# Designing a minibinder for a Eubacteriales peptidase domain

A protein surface that mixes nonpolar side chains with polar and charged ones makes competing demands. A partner must cover the greasy parts closely while compensating any polar group it takes away from water. This is the problem posed by a site of strands, loops and a helix on a Peptidase S24/S26A/S26B/S26C domain-containing protein from Eubacteriales.

Target sequence: MERSGGKVDIEACLAAGETVQFPIRGWSMYPFLADGRDQAVVAPAEGTALRRGDVALYRRDGGILVLHRVWRHDAAGLWFVGDNQTAVEGPLRPDQVRGKLTALCRKGRMISADDARYRILSRLWLLARPLRPAISHAVHALRNL

Starting binder: EYIELYDLETGRKFVILADEDQLAALRAWARLPGRTYLVSRPVRTPDGRVERRRFVVKPPPAD

In silico complex, binder last:
């Protein structure tokens, strides 16, 4: 019995230089990461190196770990938004960042965060941020027809 | 619980926290070409205890 009695701590693994794969919970990164469909592969990363469109795992001060997409990195810090949200969170300090999404695992298949199709679609979705409530509303209405 | 993978070429460690099907997660890693991993995963013994076992996972053969 060598593991001392707790859950695996994602933050501690990343601090030790380890890459961690974990199931997606919640819907804030839909449609690119979905609860029950996808798992995130997150590697240690410096917050200072994050650029618009990257997905990062960060710790809110006194709060929870969050996996969201970089909206902007400016002199004030890092600004994040979930793919299923419109409200931008920030500024966060680079030292709040624990890691960066490098891949997602979907239905037994690895999709790199550097995949061209993923990069294009995720960045187009980011640009469409102001329209997301209308798009979601229209999609919901069509399914109910 | 969790699966540890050690990339034998680079020595880097990966940790997989799969809730339900750790074997499916491991299979996704095993499909990556050109990578051989030393895998450490929990195995339930017949008496109900859990112990960690290690084995090598090789990439699939090329066509």
């Amino acid at each position: 019995m060598e593991r001392s009695g707790g859950k695996v701590d994602i933050e501690a693994c990343l601090a030790a230089g380890e890459t961690v794969q974990f199931p997606i919970r919640g819907w804030s990164m839909y449609p690119f990461l979905a609860d029950g469909r996808d798992q995130a592969v997150v590697a240690p990363a410096e917050g200072t190196a994050l650029r618009r469109g990257d997905v990062a795992l960060y710790r809110r001060d006194g709060g929870i770990l969050v996996l969201h997409r970089v909206w902007r990195h400016d002199a004030a810090g890092l600004w994040f938004v979930g793919d299923n949200q419109t409200a931008v969170e920030g500024p966060l300090r680079p030292d709040q960042v624990r890691g960066k999404l490098t891949a997602l695992c979907r239905k037994g298949r690895m999709i790199s965060a550097d995949d061209a199709r993923y990069r294009i679609l995720s960045r187009l979705w980011l640009l469409a941020r102001p329209l997301r409530p209308a798009i979601s509303h229209a999609v919901h209405a069509l399914r109910n027809l | 619980e969790y699966i540890e993978l050690y990339d034998l070429e680079t020595g880097r460690k990966f940790v997989i926290l799969a809730d339900e099907d750790q074997l499916a997660a491991l299979r996704a890693w095993a499909r990556l070409p050109g990578r051989t991993y030393l895998v450490s995963r929990p195995v339930r013994t017949p008496d109900g205890r859990v112990e960690r076992r290690r084995f090598v996972v090789k990439p699939p053969p090329a066509d």

All structures and binding effects here are model predictions, and experiments might show something different. The starting minibinder, 63 residues long, has no reliably predicted position on the target. Each candidate makes substitutions in the parent sequence, the best binder so far, and is compared with it.

## 1. Binder positions 31 and 32

Changing Arg31 to Lys and Leu32 to Ile leaves predicted affinity about the same. These substitutions in the binder's helix preserve a positive charge and an aliphatic side chain, offering little new chemistry. The binder still has no defined placement, and the parent sequence stays.

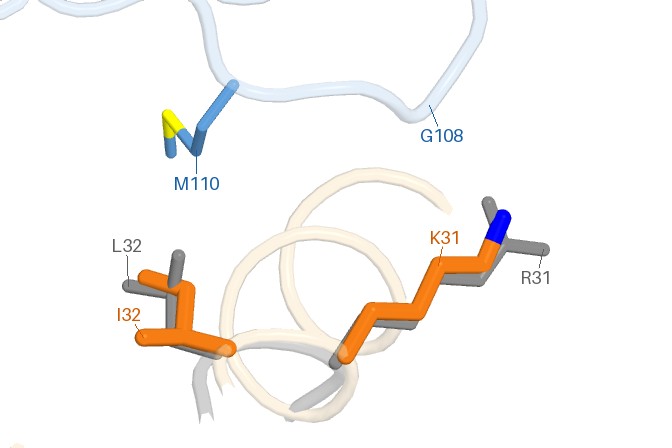
Arg31 to Lys and Leu32 to Ile near target Gly108 and Met110, with old side chains gray, new ones orange and target residues blue. Dashes in these pictures mark polar contacts in a single prediction; the description keeps to bonds found in a majority of the models.

## 2. Binder positions 17 and 32

Leu17 to Phe with Leu32 to Phe comes out level in the prediction, although a binding mode now emerges. Phe17, on the binder's second strand, lies against target Val8, Asp9, Ile10, Cys13, Val20 and Phe22, a mostly nonpolar patch, and forms a backbone hydrogen bond with Gln21. Phe32 finds no consistent partner. Neither substitution is kept.

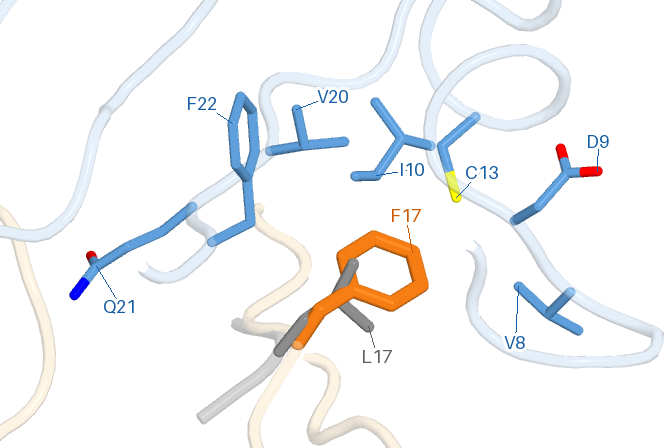
Leu17 to Phe beside target Val8, Ile10, Val20 and Phe22.

## 3. Binder positions 14 and 32

The candidate carrying Phe14 to Ala and Leu32 to Phe outperforms its parent in silico. Ala14 sits against target Thr19, while Phe32 now rests on target Ala103, Met110 and Ser112. A small residue may let the second strand approach closely, and an aromatic ring suits methionine's flexible, polarizable side chain. The individual contributions are unresolved, and both substitutions enter the parent sequence.

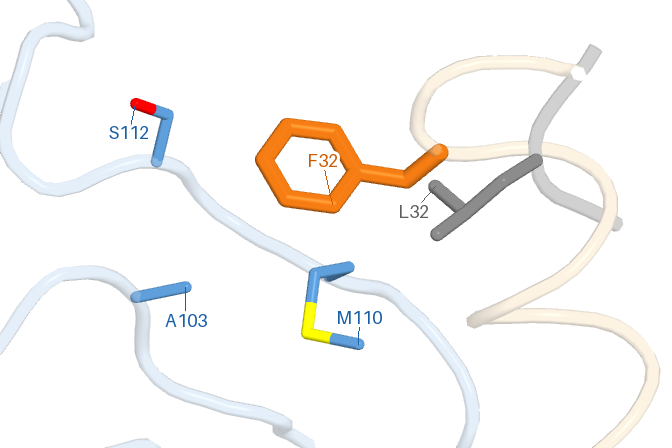
Leu32 to Phe with target Ala103, Met110 and Ser112.

## 4. Binder positions 13 and 17

With Lys13 to Arg and Leu17 to Ile, predicted affinity increases. Arg13 preserves lysine's salt bridge to target Glu18 and backbone hydrogen bond to Thr19, though it lies near the like-charged target Arg3. Ile17 keeps leucine's contacts with target Val8, Ile10, Val20 and Phe22, retains the backbone bond to Gln21, and also reaches Pro23.

Isoleucine's β-branching favors strands, which may help here. Elsewhere, binder Tyr2 now leans on target Arg3, and binder Glu4 forms a salt bridge with it. Both substitutions are carried forward.

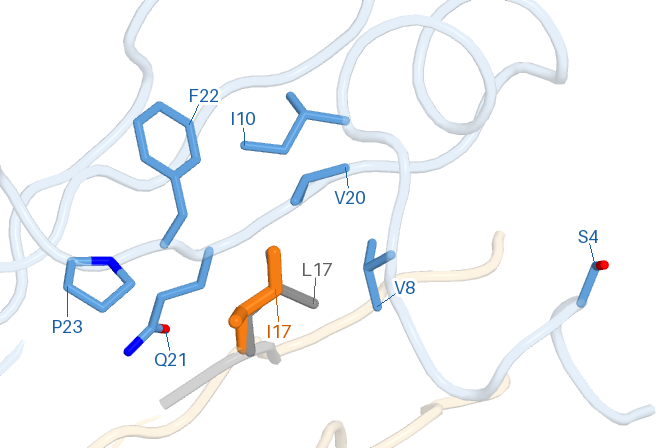
Leu17 to Ile among target Val8, Ile10, Val20, Phe22 and Pro23.

## 5. Binder positions 25 and 58

Ala25 to Leu together with Lys58 to Arg falls far behind in the prediction. The binder loses its defined placement, yet neither Ala25 in the helix nor Lys58 in a loop has a persistent target contact in the parent. The contacts do not explain the loss, and the pair is dropped.

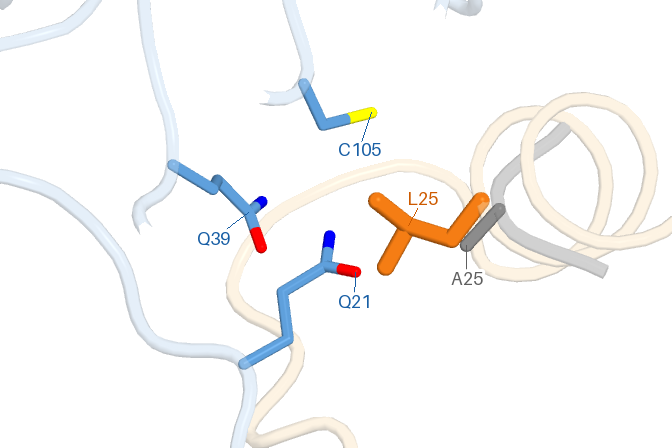
Ala25 to Leu near target Gln21, Gln39 and Cys105.

## 6. Binder positions 29 and 52

Trp29 to Lys and Arg52 to Lys are predicted to be severely damaging, leaving no dependable binding mode. In the parent, the helix's Trp29 hydrogen-bonds to target Gln21 and covers Val41 and Met110. Lysine replaces that broad ring with a flexible, charged chain poorly suited to nonpolar neighbors. Since Arg52 has no lasting target contact, losing tryptophan is the likelier cause. The parent stands.

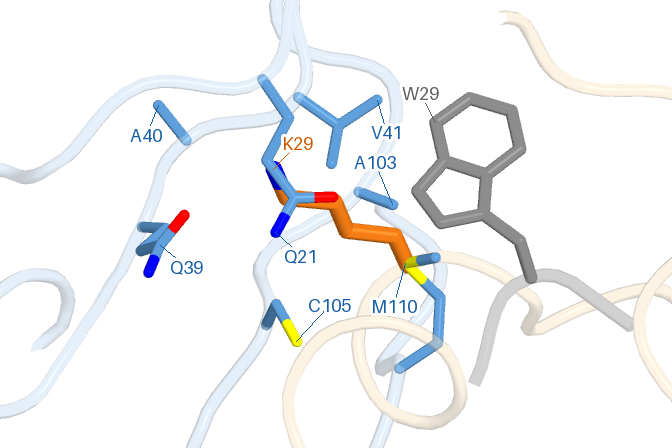
Trp29 to Lys, laid onto the earlier design's pose, with target Gln21, Val41 and Met110.

## 7. Binder positions 2 and 20

Predicted affinity decreases sharply with Tyr2 to Ile and Glu20 to Gln, and the placement becomes uncertain. Tyr2, on the first strand, normally lies along target Arg3, Gly6 and Val8 and hydrogen-bonds to the Arg3 backbone. Isoleucine may lack the reach for this surface. Glu20 only grazes target Gly36, but removing its charge could also matter. Neither change survives.

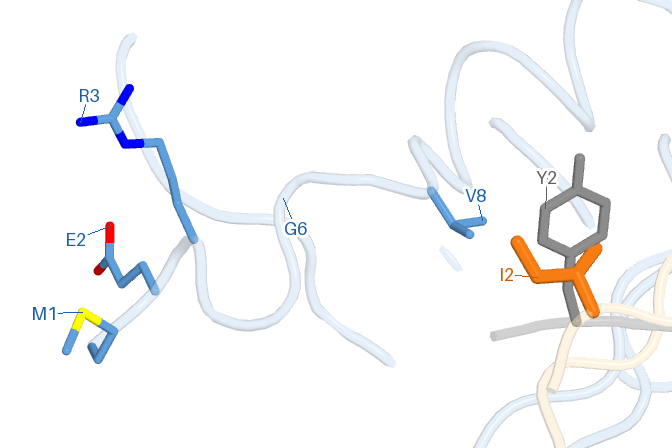
Tyr2 to Ile beside target Arg3, Gly6 and Val8.

## 8. Binder positions 13 and 54

Combining Arg13 to Lys with Arg54 to Tyr underperforms by a wide margin in silico, with no settled binding mode. Arg13 pairs with target Glu18, but lysine made the same salt bridge in an earlier parent. Arg54, on the fourth strand, has no regular target partner. The contacts give no clear cause, and both arginines remain.

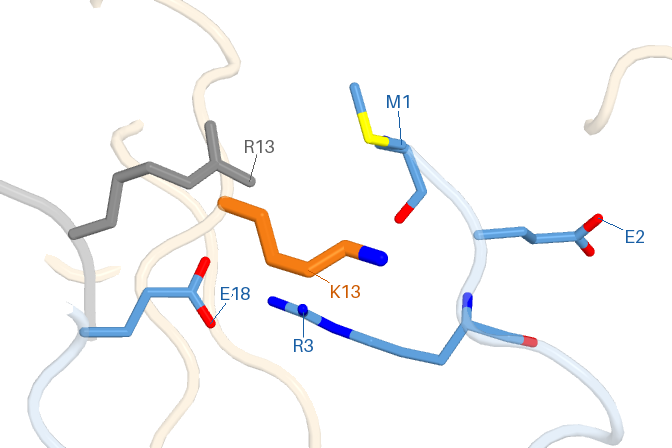
Arg13 to Lys, laid onto the earlier design's pose, near target Arg3 and Glu18.

## 9. Binder positions 1 and 2

Glu1 to Lys plus Tyr2 to His comes out far behind in the prediction and cannot be placed reliably. Glu1 merely brushes target Gly6, but reversing its charge may be unfavorable near target Arg3 and Lys7. Histidine is smaller and more polar than tyrosine and may cover target Val8 less well. Either could contribute, and both are discarded.

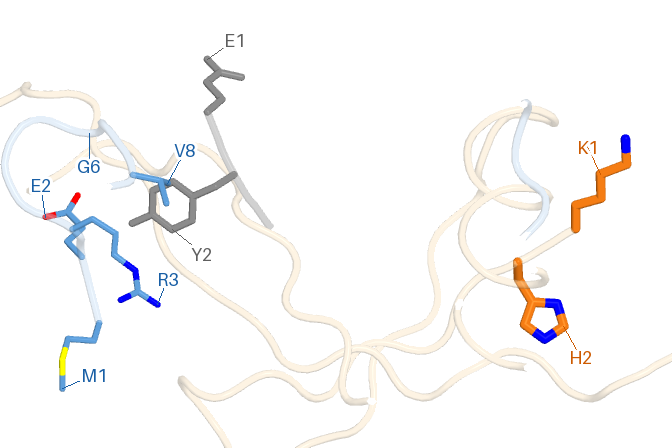
Glu1 to Lys and Tyr2 to His, laid onto the earlier design's pose, near target Arg3, Gly6 and Val8.

## 10. Binder positions 1 and 20

Substituting Glu1 to His and Glu20 to Asp causes a large decrease in predicted affinity. These loop glutamates make only glancing contact with target Gly6 and Gly36, respectively, which does little to explain why the binding mode disappears. The parent is retained.

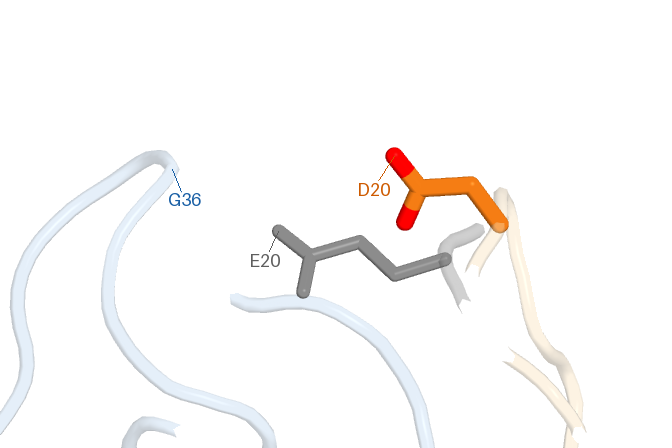
Glu20 to Asp near target Gly36.

## 11. Binder positions 2 and 17

Tyr2 to Phe and Ile17 to Val are predicted to be tolerated, with no clear gain. Phe2 keeps target Val8 but gives up Gly6 and Arg3, including the hydrogen bond. The shorter Val17 loses target Ile10 and Val20 while holding Val8, Phe22, Pro23 and the backbone bond to Gln21. Binder Arg13 also no longer sits near target Arg3, which may offset the losses. The parent is unchanged.

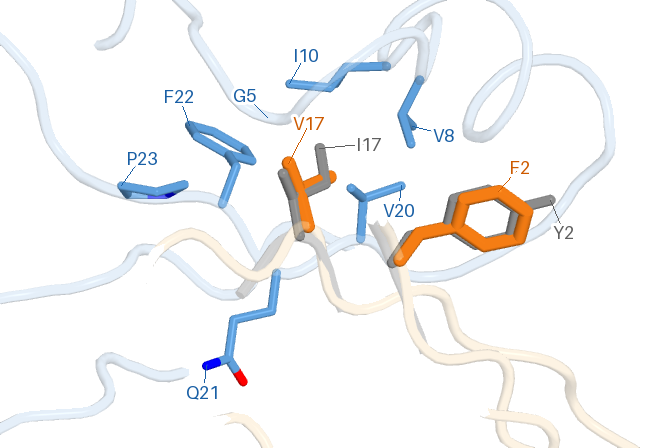
Ile17 to Val and Tyr2 to Phe with target Val8, Ile10, Val20, Phe22 and Pro23.

## 12. Binder positions 14 and 16

The pair Ala14 to Gln and Ile16 to Leu is predicted to be highly damaging. The parent's Ala14 and Ile16 rest on target Thr19 and Gln21, whereas this candidate has no secure placement. Glutamine may crowd the approach to Thr19, and leucine removes a strand-favoring β-branch. Neither is adopted.

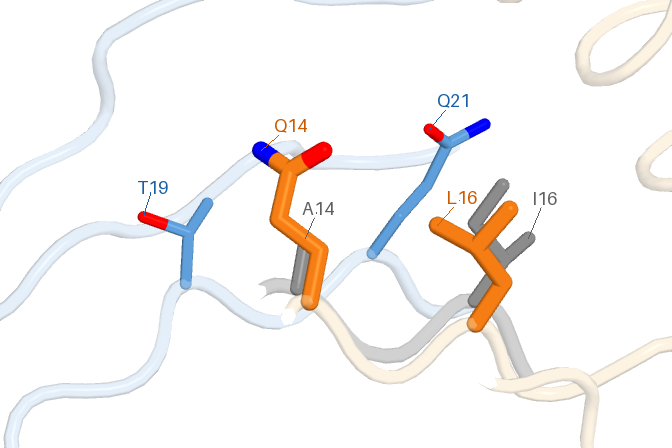
Ala14 to Gln and Ile16 to Leu opposite target Thr19 and Gln21.

## 13. Binder positions 13 and 17

With Arg13 to Ser and Ile17 to Tyr, the binder strongly underperforms in silico and loses its defined position. Serine cannot form the salt bridge to target Glu18. Tyrosine brings a hydroxyl toward the nonpolar patch around target Val8 and Phe22. Because phenylalanine fitted there in candidate 2, that polarity is more suspect than the ring itself. The parent stays.

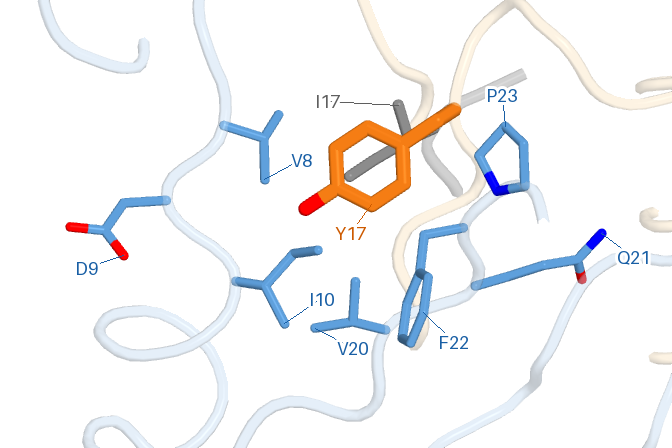
Ile17 to Tyr, laid onto the earlier design's pose, among target Val8, Ile10, Val20 and Phe22.

## 14. Binder positions 2 and 28

Predicted affinity drops steeply for Tyr2 to Trp with Ala28 to Ser, and no clear binding mode remains. Tryptophan may be too bulky for tyrosine's place by target Arg3 and Val8. Ala28 lightly touches target Cys105, Gly108 and Met110, and serine there adds polarity and is less favorable in a helix. Both are set aside.

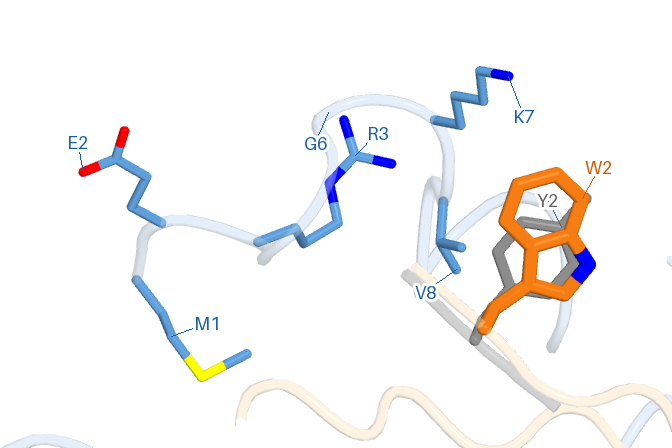
Tyr2 to Trp near target Arg3, Gly6 and Val8.

## 15. Binder positions 16 and 32

Ile16 to Met and Phe32 to Met put the binder far behind in the prediction, without a reliable placement. In the parent, Ile16 meets target Gln21 and Phe32 meets Met110 and Ser112. Methionine preserves hydrophobicity but is more flexible than either, suggesting that shape matters at one or both positions. The pair is not kept.

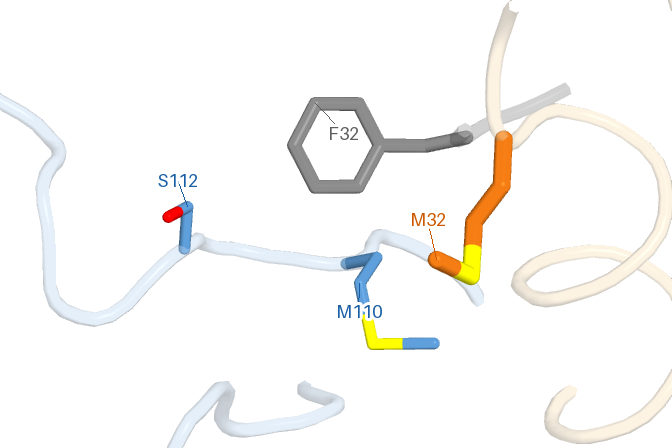
Phe32 to Met beside target Met110 and Ser112.

## 16. Binder positions 26 and 33

Leu26 to Ala with Pro33 to Asn brings a large increase in predicted affinity. Neither helix position contacts the target consistently, before or after. Neighboring Phe32 gains target Ile111, while the binder loses the Glu4 salt bridge to target Arg3, the Arg13 backbone bond to Thr19 and the Ile17 contact with Val20.

The benefit is presumably indirect. Alanine favors helices, and replacing proline frees the backbone and restores an amide hydrogen, so the helix may seat differently. Both substitutions join the parent sequence.

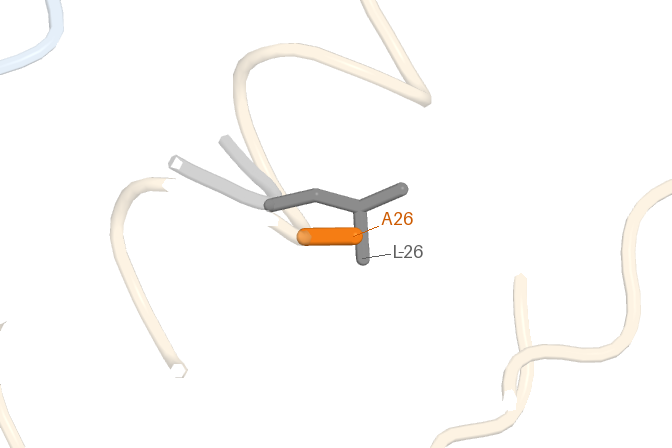
Leu26 to Ala, with no target residue close enough to be drawn.

## 17. Binder positions 2 and 52

Tyr2 to Phe alongside Arg52 to Lys is predicted to be neutral. In this parent Tyr2 contacts just target Val8, which phenylalanine does too, so the hydroxyl appears dispensable. Position 52 lacks a lasting target contact with either residue, and its tolerance of lysine strengthens the case against Trp29 to Lys in candidate 6. The parent is retained.

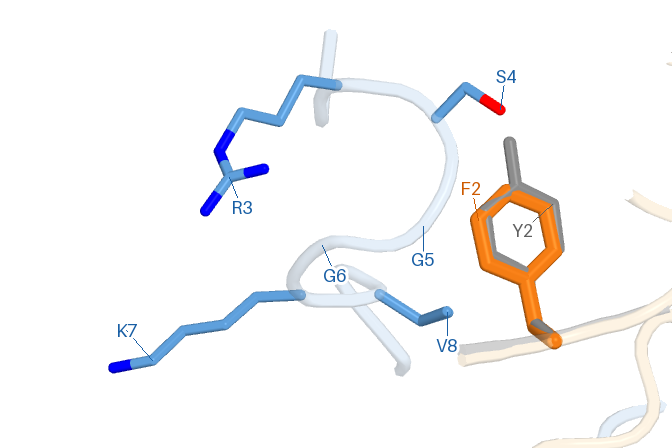
Tyr2 to Phe near target Arg3, Gly6 and Val8.

## 18. Binder positions 2 and 25

Tyr2 to Phe combined with Ala25 to Leu is predicted to be advantageous. Phe2 maintains the contact with target Val8. Leu25 just reaches target Gln21, Gln39 and Cys105, where alanine had no persistent contact, and binder Ile17 regains target Val20.

Phe2 was neutral with other partners, so leucine filling space at the interface edge is a plausible cause. Its different fate in candidate 5 may reflect the accompanying Lys58 to Arg or the earlier helix sequence. Both substitutions are carried forward.

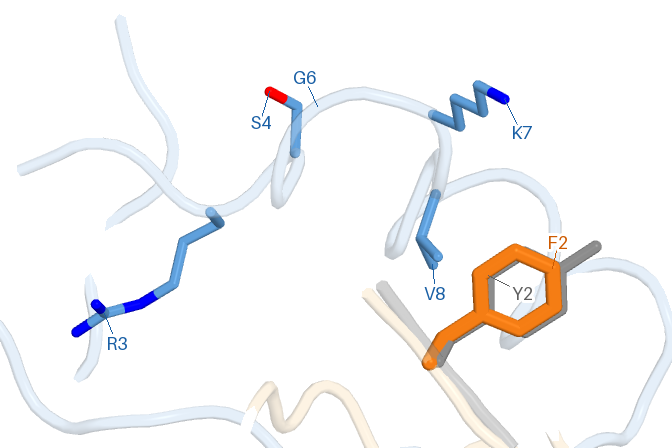
Tyr2 to Phe beside target Gly6, Lys7 and Val8.

## 19. Binder positions 1 and 44

Glu1 to Gln and Arg44 to Val leave predicted affinity essentially unchanged. Gln1 loses glutamate's faint contacts with target Gly5, Gly6 and Lys7, while position 44, on the third strand, has no regular target partner in either form. Both seem peripheral, and the parent stands.

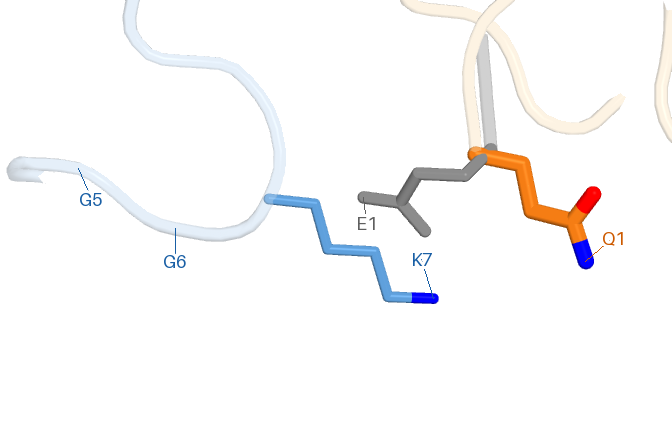
Glu1 to Gln near target Gly5, Gly6 and Lys7.

## The resulting binder

Candidate 18 is the best overall, far ahead of the start in the prediction and with a confidently modelled interface. It carries Tyr2 to Phe, Lys13 to Arg, Phe14 to Ala, Leu17 to Ile, Ala25 to Leu, Leu26 to Ala, Leu32 to Phe and Pro33 to Asn.

Final sequence: EFIELYDLETGRRAVIIADEDQLALARAWARFNGRTYLVSRPVRTPDGRVERRRFVVKPPPAD

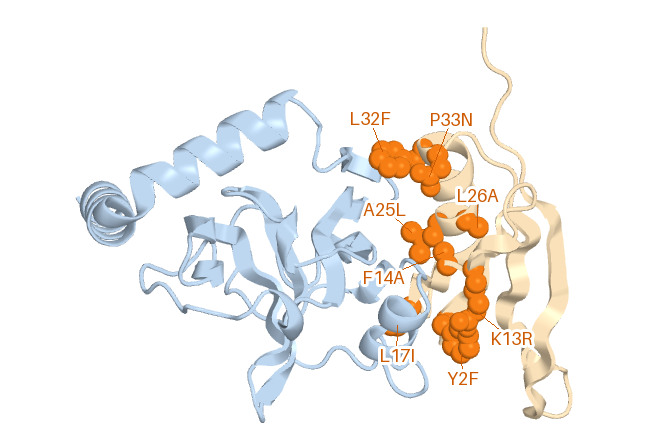
The whole final complex, with the target pale blue, the binder pale orange and side chains that differ from the start as orange spheres.

## What the target asks of a binder

The predictions favor a binder strand paired with the target's strand edge. Binder Val15 makes backbone hydrogen bonds to target Thr19 and Gln21, Ile17 makes one to Gln21, and Arg12 bonds to the Gly17 backbone. Along this strand, they favor a positive residue at 13 facing target Glu18, a small one at 14 against Thr19, and isoleucine at 16 against Gln21. Position 17 suits a branched nonpolar residue for target Val8, Ile10, Val20, Phe22 and Pro23. Binder Val15 and a phenylalanine or tyrosine at 2 also cover Val8.

The helix supplies aromatic anchors. Binder Trp29 covers target Thr19, Val41 and Met110 while hydrogen-bonding to Gln21, and Phe32 covers Ala103, Met110, Ile111 and Ser112. The predictions also favor Ala26 with Asn33, despite their lack of steady target contacts, and Leu25 in that setting.

They disfavor candidates that replace these aromatic anchors with flexible chains, put polar groups at 17, enlarge position 14, remove the charge at 13, or place isoleucine, histidine or tryptophan at 2. Because every substitution was tested with a partner, these preferences remain inferences.